# An Antibody Fv on the Acetolactate Synthase Small Subunit

The target is the acetolactate synthase small subunit from Bacteroidota, perhaps one domain of it. The binder is an antibody Fv with a heavy chain (HC) and a light chain (LC).

Target sequence: MKEKRFKLSVFTENMPGMLSRITIIFTRRKINIESLNVSESEVKGISRFKIVVHTSEEQIIKITKQLEKQVDVLKANYYSESDMLLQGLEGTKFSKNTIN

Starting design, the first template: VH: EVQLVESGAEVKKPGASVKVSCKASGYTFTTYRIHWVRQAPGQRLEWMGWIFPPLNFIKYSQKFQDRVTITRDTSASTAYMELSSLRSEDTAIYYCARDTRIYTDGGGQRRVRVFKYWGQGTLVTVSS VL: QSALTQPASVSGSPGQSITISCTGTSSINLRDMQVSWFQQHPGKAPKLMLYDAGKRDSGVSSRFSGSKSGNTASLTISGLQAEDEADYYCSSYTFGGRMVFGGGTKLTVL

A model of the two together, with the target as the first chain:
Amino acid sequence: MKEKRFKLSVFTENMPGMLSRITIIFTRRKINIESLNVSESEVKGISRFKIVVHTSEEQIIKITKQLEKQVDVLKANYYSESDMLLQGLEGTKFSKNTIN
Amino acid sequence: EVQLVESGAEVKKPGASVKVSCKASGYTFTTYRIHWVRQAPGQRLEWMGWIFPPLNFIKYSQKFQDRVTITRDTSASTAYMELSSLRSEDTAIYYCARDTRIYTDGGGQRRVRVFKYWGQGTLVTVSS
Amino acid sequence: QSALTQPASVSGSPGQSITISCTGTSSINLRDMQVSWFQQHPGKAPKLMLYDAGKRDSGVSSRFSGSKSGNTASLTISGLQAEDEADYYCSSYTFGGRMVFGGGTKLTVL
């Protein structure tokens, strides 16, 4: 299987435990998270997760669909590393905000 | 007082489109999702989709996804639902409703969605 | 197809109690899901009566109560009155933030 580096952008309603609920999706699939940033979005009360993983496109599609099934997830999108660079969507950093 | 006020009744021919508006007042429009739900005469309520206005995130029912378009105008505090390629079975009352999250466990871990605020409904009649 | 099953109709006399059931189908298990109940009079929008199975919305009479056991939720109306005659819908909020509704129950007060 061809593995690539993907970035996920996930918008959630901010609530305790949301970080754990998001990250366990990757843990159960044995996918290492290379980087994760969580910050408040431009809309108060809505968090944005930026998650970088190295996996197959088949797996990232399944992960994105699973994320969108969460009641508190408003939107989940994935991008390949090349798509991110062409569109200028780079900028993953660790967030100082923690979701319990 | 929270209110959702919908546009007036419409009569359309098969094959046409209809666009229903839902104007919100009494709260910050950008805070909550707005859902669209319809009810054909004598039939059950059917969910059509929701919009989260500030980021324009939209989810559609599989049944309607090929014919429905949900939009908003945040400066007007208004959501819209447009249904295209109308058929006689699309004759129904179309409602908007506000999705409000509340906590029920005192500790902030359990949430439910409350749909207390509904528009008055817009009757769309499709006839030849 | 309805994701939630309700009886098509129930009836009772003034002063009696009645119960309307709402059961999950193969795609919905109510054990772990919220349930709301709506009352709808002819020509009116649905009115929220109960949320989270048994919590009354503000201003709703204590004659309306609700419970959930396993995959079945129940709405009970005690001391039936003529104005209780309406359609009643159960609803849940499911995956992807979708509302799902029962088929509705017509309550007749005889």

Residues are numbered sequentially along each chain. Structures and outcomes alike are computed from modelled interfaces, not measured by experiment.

Look at the site first. The target offers a greasy surface (Phe11, Val43, Ile46, Leu74), acidic residues (Glu13, Glu68, Asp72) and a basic edge at Lys69. Over the greasy part sit HC Trp50, Phe52, Leu55 and Phe57. HC Arg33, Arg101 and Arg113 pair with Glu13, and LC Tyr93 and Gly96 cover Val71 and Lys69. Each round puts one swap, or two together, on the current template.

## Around Glu13, Asp72 and Lys69

Problem: Is HC Pro54Gly, made together with HC Arg111Ile, a neutral change as far as predicted binding goes? Pro54 packs on target Val43. Arg111 packs on Met15 and forms a salt bridge with Asp72, but lies near the like-charged Arg21.

Solution: No, it's predicted to be beneficial, and both swaps enter the template. Gly54 only grazes Glu42 and Val43, Ile111 makes no steady contact, and HC Lys59 gains a hydrogen bond to the backbone of Glu68. Removing a positive charge near Arg21 may help, but the pair can't be split.

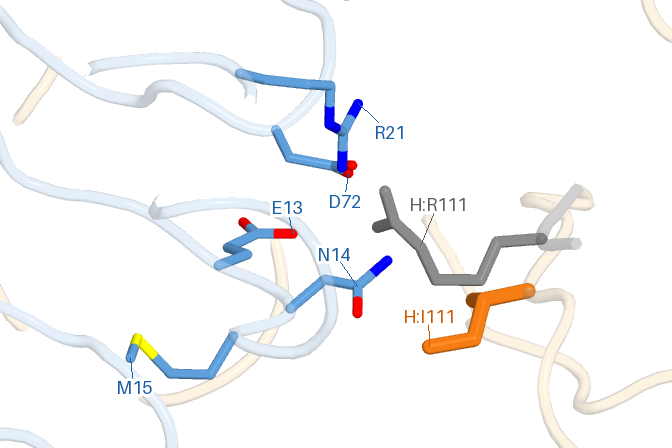
HC Arg111Ile, with target residues Glu13, Asn14, Met15, Arg21 and Asp72; the old side chain is gray, the new one orange and the target blue. Only one of the repeated predictions is pictured each time, with dashes for its possible hydrogen bonds; the text counts only contacts that most of the models share.

Problem: True or false: LC Gly96Met would boost the binder's predicted affinity for the target. Gly96 has no side chain, and its backbone hydrogen-bonds to the backbone of target Lys69.

Solution: False; predicted affinity goes down, and the template stands. Met96 keeps the same backbone bond, so the listed contacts don't explain the loss.

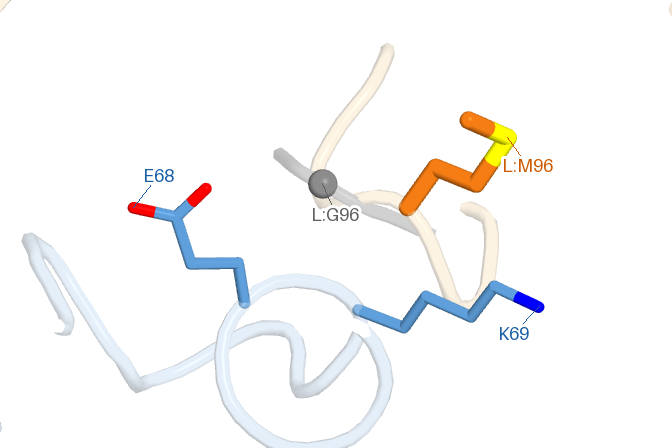
LC Gly96Met beside target residues Glu68 and Lys69.

Problem: Could you give me your verdict on HC Arg33Ile: a help, a hindrance, or neither for binding the target? Arg33 forms a salt bridge with Glu13, hydrogen-bonds to the backbone of Val71 and packs on Leu74.

Solution: A hindrance, by prediction, so Arg33 stays. Ile33 just brushes Leu74. HC Ile111 now packs on Glu13 and Asp72, but Trp50 leaves Leu74, Lys59 loses its bond to the Glu68 backbone and Arg113 loses Asp72. The likely reason is charge: isoleucine cannot pair with Glu13.

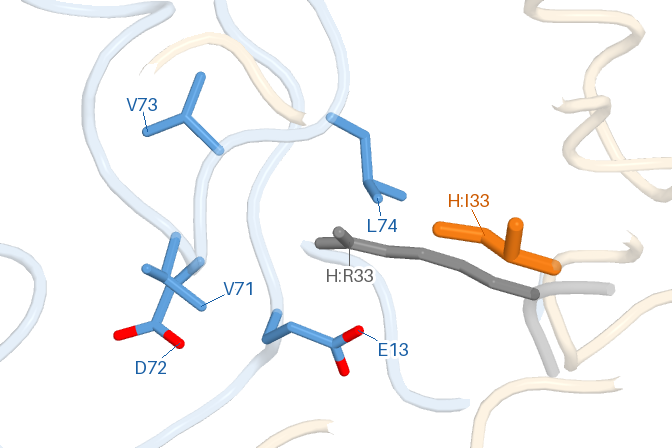
HC Arg33Ile, with target residues Glu13, Val71, Asp72, Val73 and Leu74.

## The greasy surface by Phe11 and Val43

Problem: Is complex formation with the target favoured or disfavoured by HC Leu55Ile plus LC Phe95Lys? Leu55 packs on Phe11, Glu42 and Val43; Phe95 lightly meets Lys69.

Solution: Strongly disfavoured, the model predicts, and neither swap is kept. The pair has no reliable modelled placement, so there are no new contacts to read. Lys95 would bring a positive charge towards Lys69, a plausible cost, but the blame can't be divided.

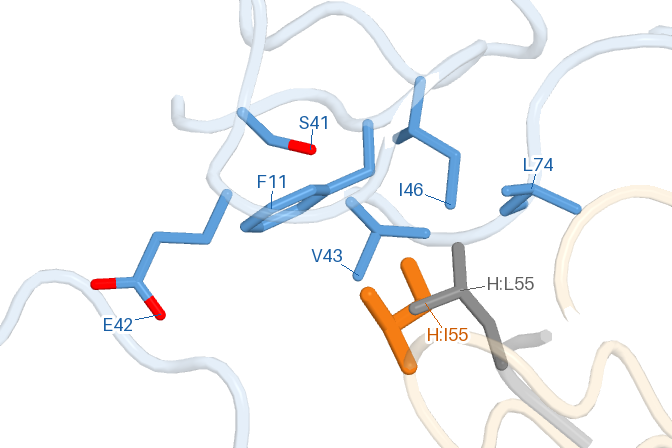
HC Leu55Ile, with target residues Phe11, Ser41, Glu42, Val43, Ile46 and Leu74.

Problem: Is HC Phe57Met with HC Arg113Ile a neutral change for predicted binding? Phe57 packs on Phe11, Leu74 and Lys75, while Arg113 forms salt bridges with Glu13 and Asp72.

Solution: No, it's predicted to be severely detrimental, and the template is unchanged. Again the model cannot settle on a pose. Ile113 cannot pair with the two acids, which probably contributes, though the part played by Met57 stays unknown.

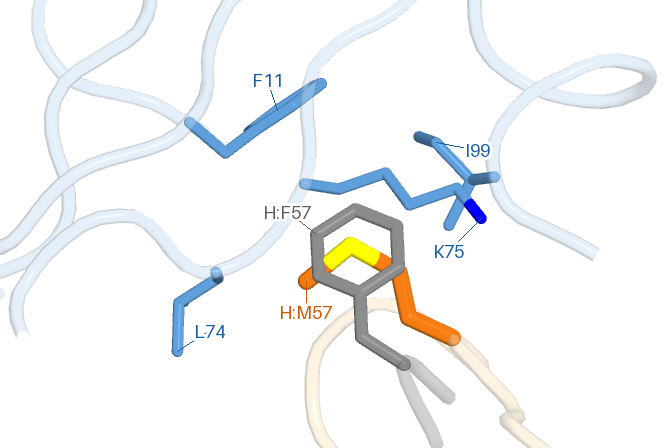
HC Phe57Met, with target residues Phe11, Leu74, Lys75 and Ile99.

## The LC third loop at Val71 and Lys69

Problem: True or false: LC Tyr93Leu would boost the binder's predicted affinity. Tyr93 packs on target Val71.

Solution: True, predicted affinity goes up, and Leu93 joins the template. Yet Leu93 touches Val71 more lightly than tyrosine did, so the contacts don't account for the gain.

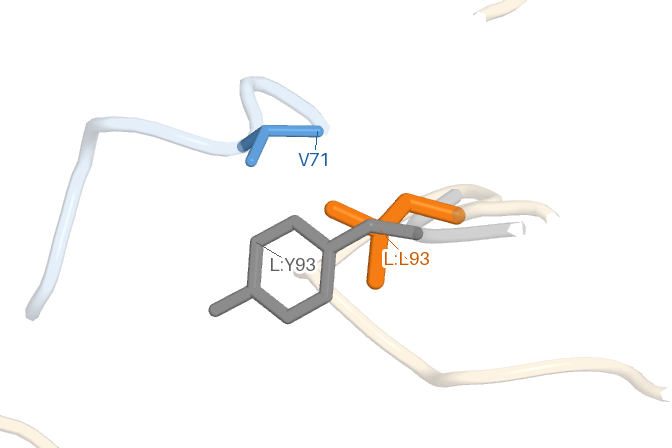
LC Tyr93Leu beside target residue Val71.

Problem: What is your verdict on HC Thr31Asp with LC Phe95Gln: a help, a hindrance, or neither? Thr31 skims Val43 and Lys44; Phe95 now packs on Lys69.

Solution: Neither, really; predicted binding stays about level, and the template is kept. Asp31 still skims Val43, Gln95 still packs on Lys69, and HC Tyr103 lets go of Pro16. Lys69 seems not to insist on an aromatic partner, although the two swaps could be offsetting each other.

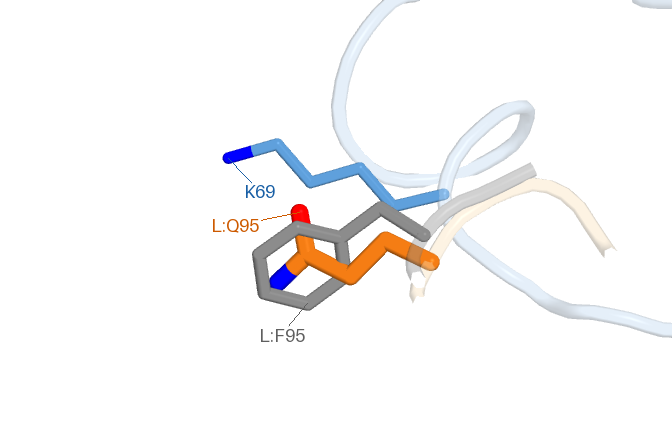
LC Phe95Gln beside target residue Lys69.

Problem: Is complex formation favoured or disfavoured by LC Gly97Asn? Gly97 lies close to Val71 with only a slight contact.

Solution: Strongly disfavoured, by prediction, so glycine stays. Asn97 does gain a hydrogen bond to the backbone of Val71. But Arg33 loses its own bond there and its packing on Leu74, and Trp50 leaves Leu74 too. The added side chain probably costs more in neighbouring contacts than it brings.

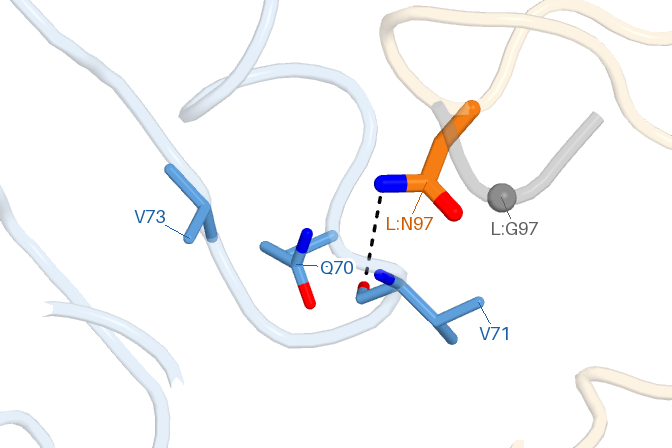
LC Gly97Asn, with target residues Gln70, Val71 and Val73.

## HC position 55 over Phe11, Val43 and Ile46

Problem: Is HC Leu55Ser a neutral change as far as predicted binding goes? In this template Leu55 packs on Phe11, Glu42, Val43 and Ile46.

Solution: No, it's predicted to be heavily detrimental, and Leu55 remains. Ser55 only grazes Val43 and Ile46, while Arg33 loses Leu74 and Phe52 loses Val43. A small, polar side chain likely covers this greasy surface poorly.

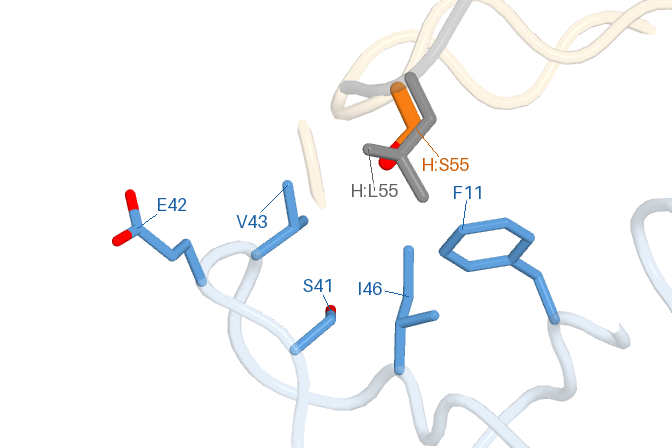
HC Leu55Ser, with target residues Phe11, Ser41, Glu42, Val43 and Ile46.

Problem: True or false: HC Arg33Tyr together with HC Leu55Gln would boost predicted affinity. Arg33 holds Glu13, the Val71 backbone and Leu74; Leu55 covers Phe11, Glu42, Val43 and Ile46.

Solution: False; predicted affinity falls sharply, and both swaps are dropped. No dependable pose comes out. Tyrosine lacks the charge to pair with Glu13 and glutamine is polar over a greasy patch, so either could hurt; this round cannot say which does.

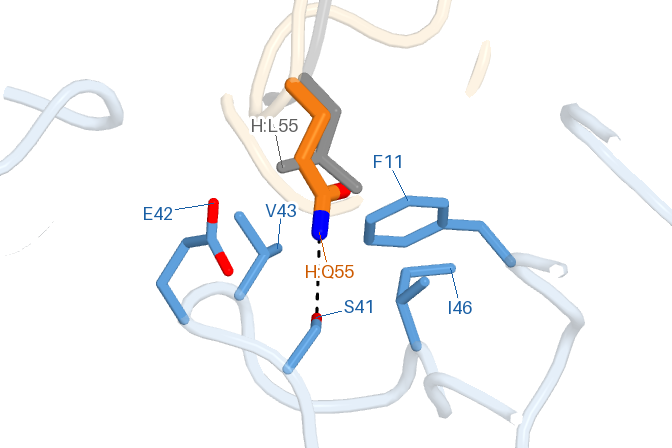
HC Leu55Gln, with target residues Phe11, Ser41, Glu42, Val43 and Ile46.

## The Pro16 and Val71 edges

Problem: Would you call HC Gln109Leu a help, a hindrance, or neither for binding the target? Gln109 has no steady contact with it.

Solution: Neither, by prediction, and the template stays put. Leu109 does pack on Pro16, but this extra greasy contact appears to add little.

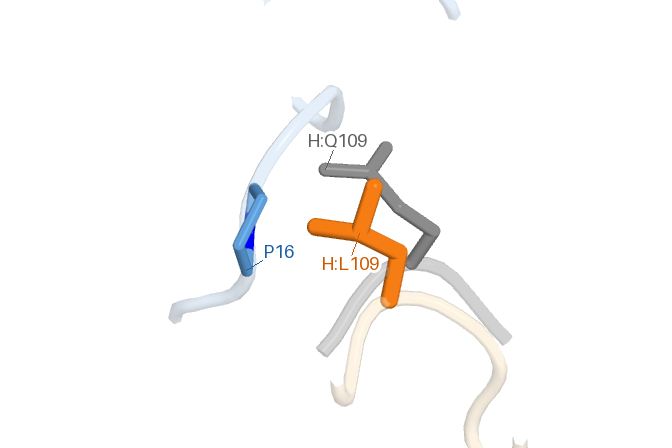
HC Gln109Leu beside target residue Pro16.

Problem: Is complex formation favoured or disfavoured by LC Leu93Met? Leu93 lightly touches Val71.

Solution: Neither; predicted formation is essentially unaffected, and Leu93 is retained. Met93 packs more fully on Val71, while HC Tyr103 loses Pro16. Both side chains are nonpolar and similar in size, which may be why the change matters so little.

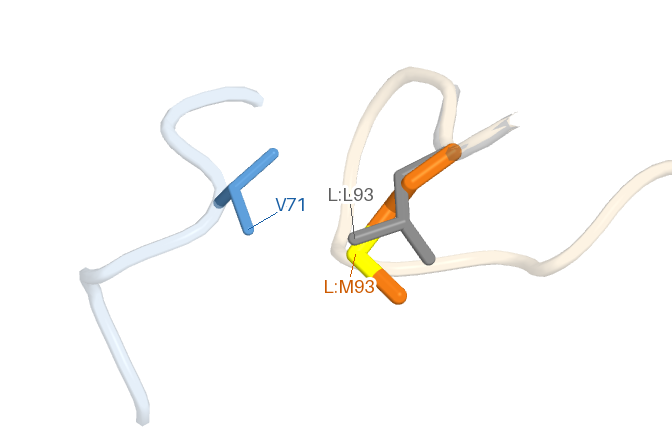
LC Leu93Met beside target residue Val71.

Problem: Is LC Gly97Leu a neutral change for predicted binding? Gly97 makes its slight contact with Val71.

Solution: No, it's predicted to be severely detrimental, and glycine is kept. No trustworthy pose remains to show where Leu97 goes. As with asparagine here, a side chain larger than glycine's probably fits badly.

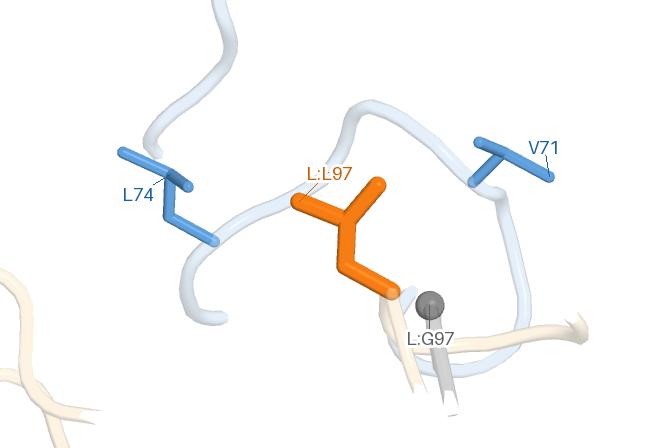
LC Gly97Leu, with target residues Val71 and Leu74.

## From Phe11 round to Asn14 and Val43

Problem: True or false: HC Leu55Phe with HC Phe57Tyr would boost predicted affinity. Leu55 packs on Phe11, Glu42, Val43 and Ile46; Phe57 on Phe11, Leu74 and Lys75.

Solution: False; predicted affinity drops a long way, and the template is unchanged. Phe55 keeps every old contact and adds Ser41, and Tyr57 keeps all of its own. Only Arg33's packing on Leu74 goes, too little to explain so large a fall. The two swaps can't be told apart.

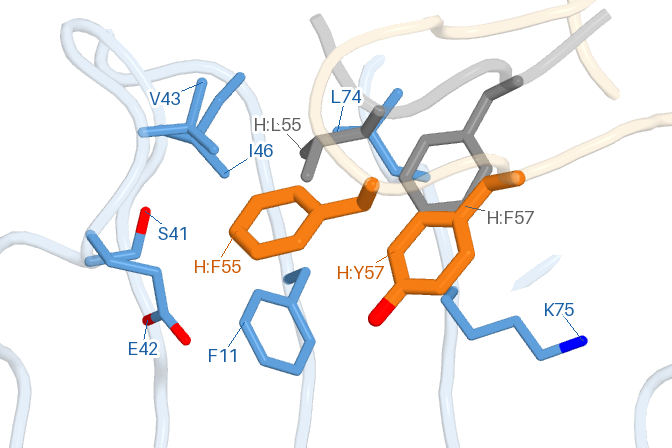
HC Leu55Phe and Phe57Tyr, with target residues Phe11, Ser41, Glu42, Val43, Ile46, Leu74 and Lys75.

Problem: What is your verdict on HC Arg101Thr: a help, a hindrance, or neither? Arg101 packs on Glu13, forms a salt bridge with it and hydrogen-bonds to the backbone of Asn14.

Solution: A hindrance, the model predicts, so Arg101 stays. Thr101 only grazes Glu13, and Leu55 loses Ile46. Threonine is shorter and uncharged, so the lost salt bridge is the likely cause.

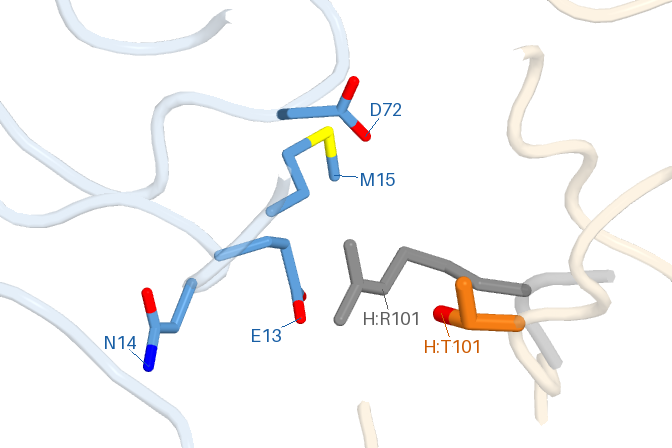
HC Arg101Thr, with target residues Glu13, Asn14, Met15 and Asp72.

Problem: Is complex formation favoured or disfavoured by HC Tyr103Leu plus LC Phe95Gln? Tyr103 packs on Pro16, and Phe95 on Lys69.

Solution: Neither; predicted formation is about the same, and the template holds. Leu103 has no steady contact, while Gln95 still packs on Lys69. The Pro16 contact looks expendable, unless one swap masks the other.

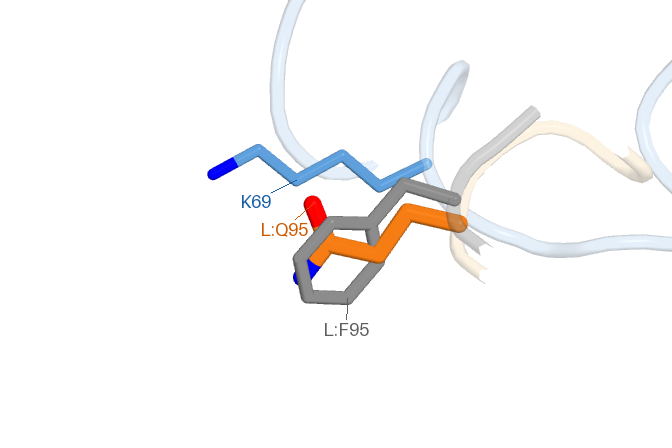
LC Phe95Gln beside target residue Lys69.

Problem: Is HC Gly54Tyr a neutral change as far as predicted binding goes? Gly54 barely meets Val43.

Solution: No, it's predicted to be detrimental, and Gly54 stays. Tyr54 packs on Val43, and so does Thr31, but Phe52 loses Val43 and Leu55 loses both Glu42 and Val43. The bulky ring probably displaces better-placed neighbours.

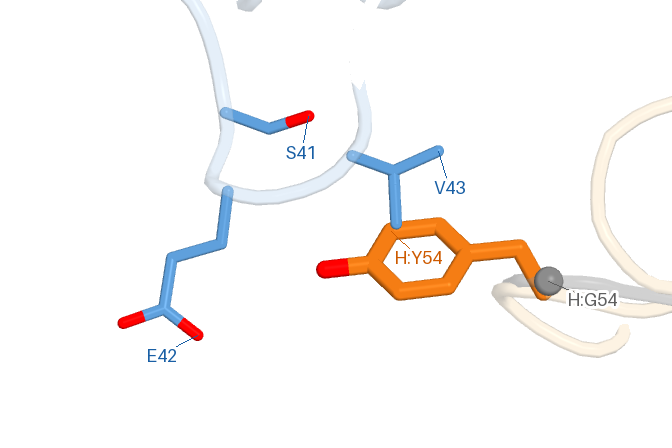
HC Gly54Tyr, with target residues Ser41, Glu42 and Val43.

## What this target wants from a binder

The best design is the template carrying HC Pro54Gly, HC Arg111Ile and LC Tyr93Leu. It is predicted to be far better than the start, with moderate confidence in its interface.

Final design: VH: EVQLVESGAEVKKPGASVKVSCKASGYTFTTYRIHWVRQAPGQRLEWMGWIFPGLNFIKYSQKFQDRVTITRDTSASTAYMELSSLRSEDTAIYYCARDTRIYTDGGGQRIVRVFKYWGQGTLVTVSS VL: QSALTQPASVSGSPGQSITISCTGTSSINLRDMQVSWFQQHPGKAPKLMLYDAGKRDSGVSSRFSGSKSGNTASLTISGLQAEDEADYYCSSLTFGGRMVFGGGTKLTVL

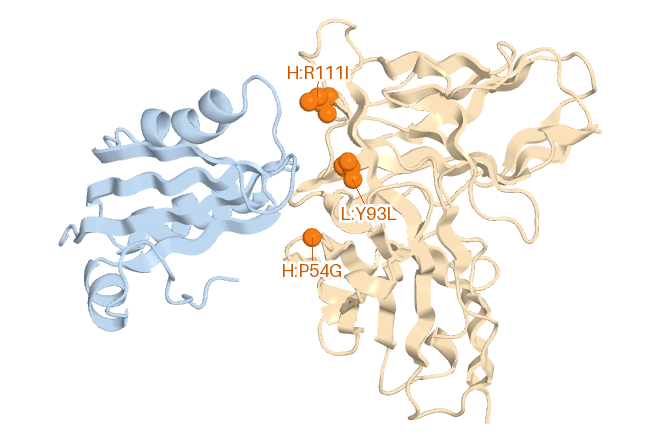
The whole final complex, target pale blue and binder pale orange, with the side chains that differ from the start as orange spheres.

The predictions favor positive charge facing Glu13: HC Arg33 and Arg101 each lose ground when replaced alone. Arg113, facing Glu13 and Asp72, probably belongs with them, though it was only tested alongside Phe57Met.

They favor leucine at HC 55, over Phe11, Val43 and Ile46. Serine alone is very costly there; isoleucine, glutamine and phenylalanine also fail, but always in company. Keeping Phe57 is prudent, since both its replacements came in failing pairs.

Small residues matter as well. LC Gly97 tolerates neither asparagine nor leucine, LC Gly96 does not welcome methionine, and HC Gly54 is preferred to tyrosine. At LC 93, leucine beats tyrosine and methionine does about as well.

There seems to be freedom at HC 109, and probably at HC 103 and LC 95, where glutamine twice passes in a pair. Lysine at LC 95, near Lys69, is a doubtful choice. Above all, avoid stripping charge from the Glu13 contacts, putting polar groups at HC 55, or filling the glycine positions merely to gain a contact.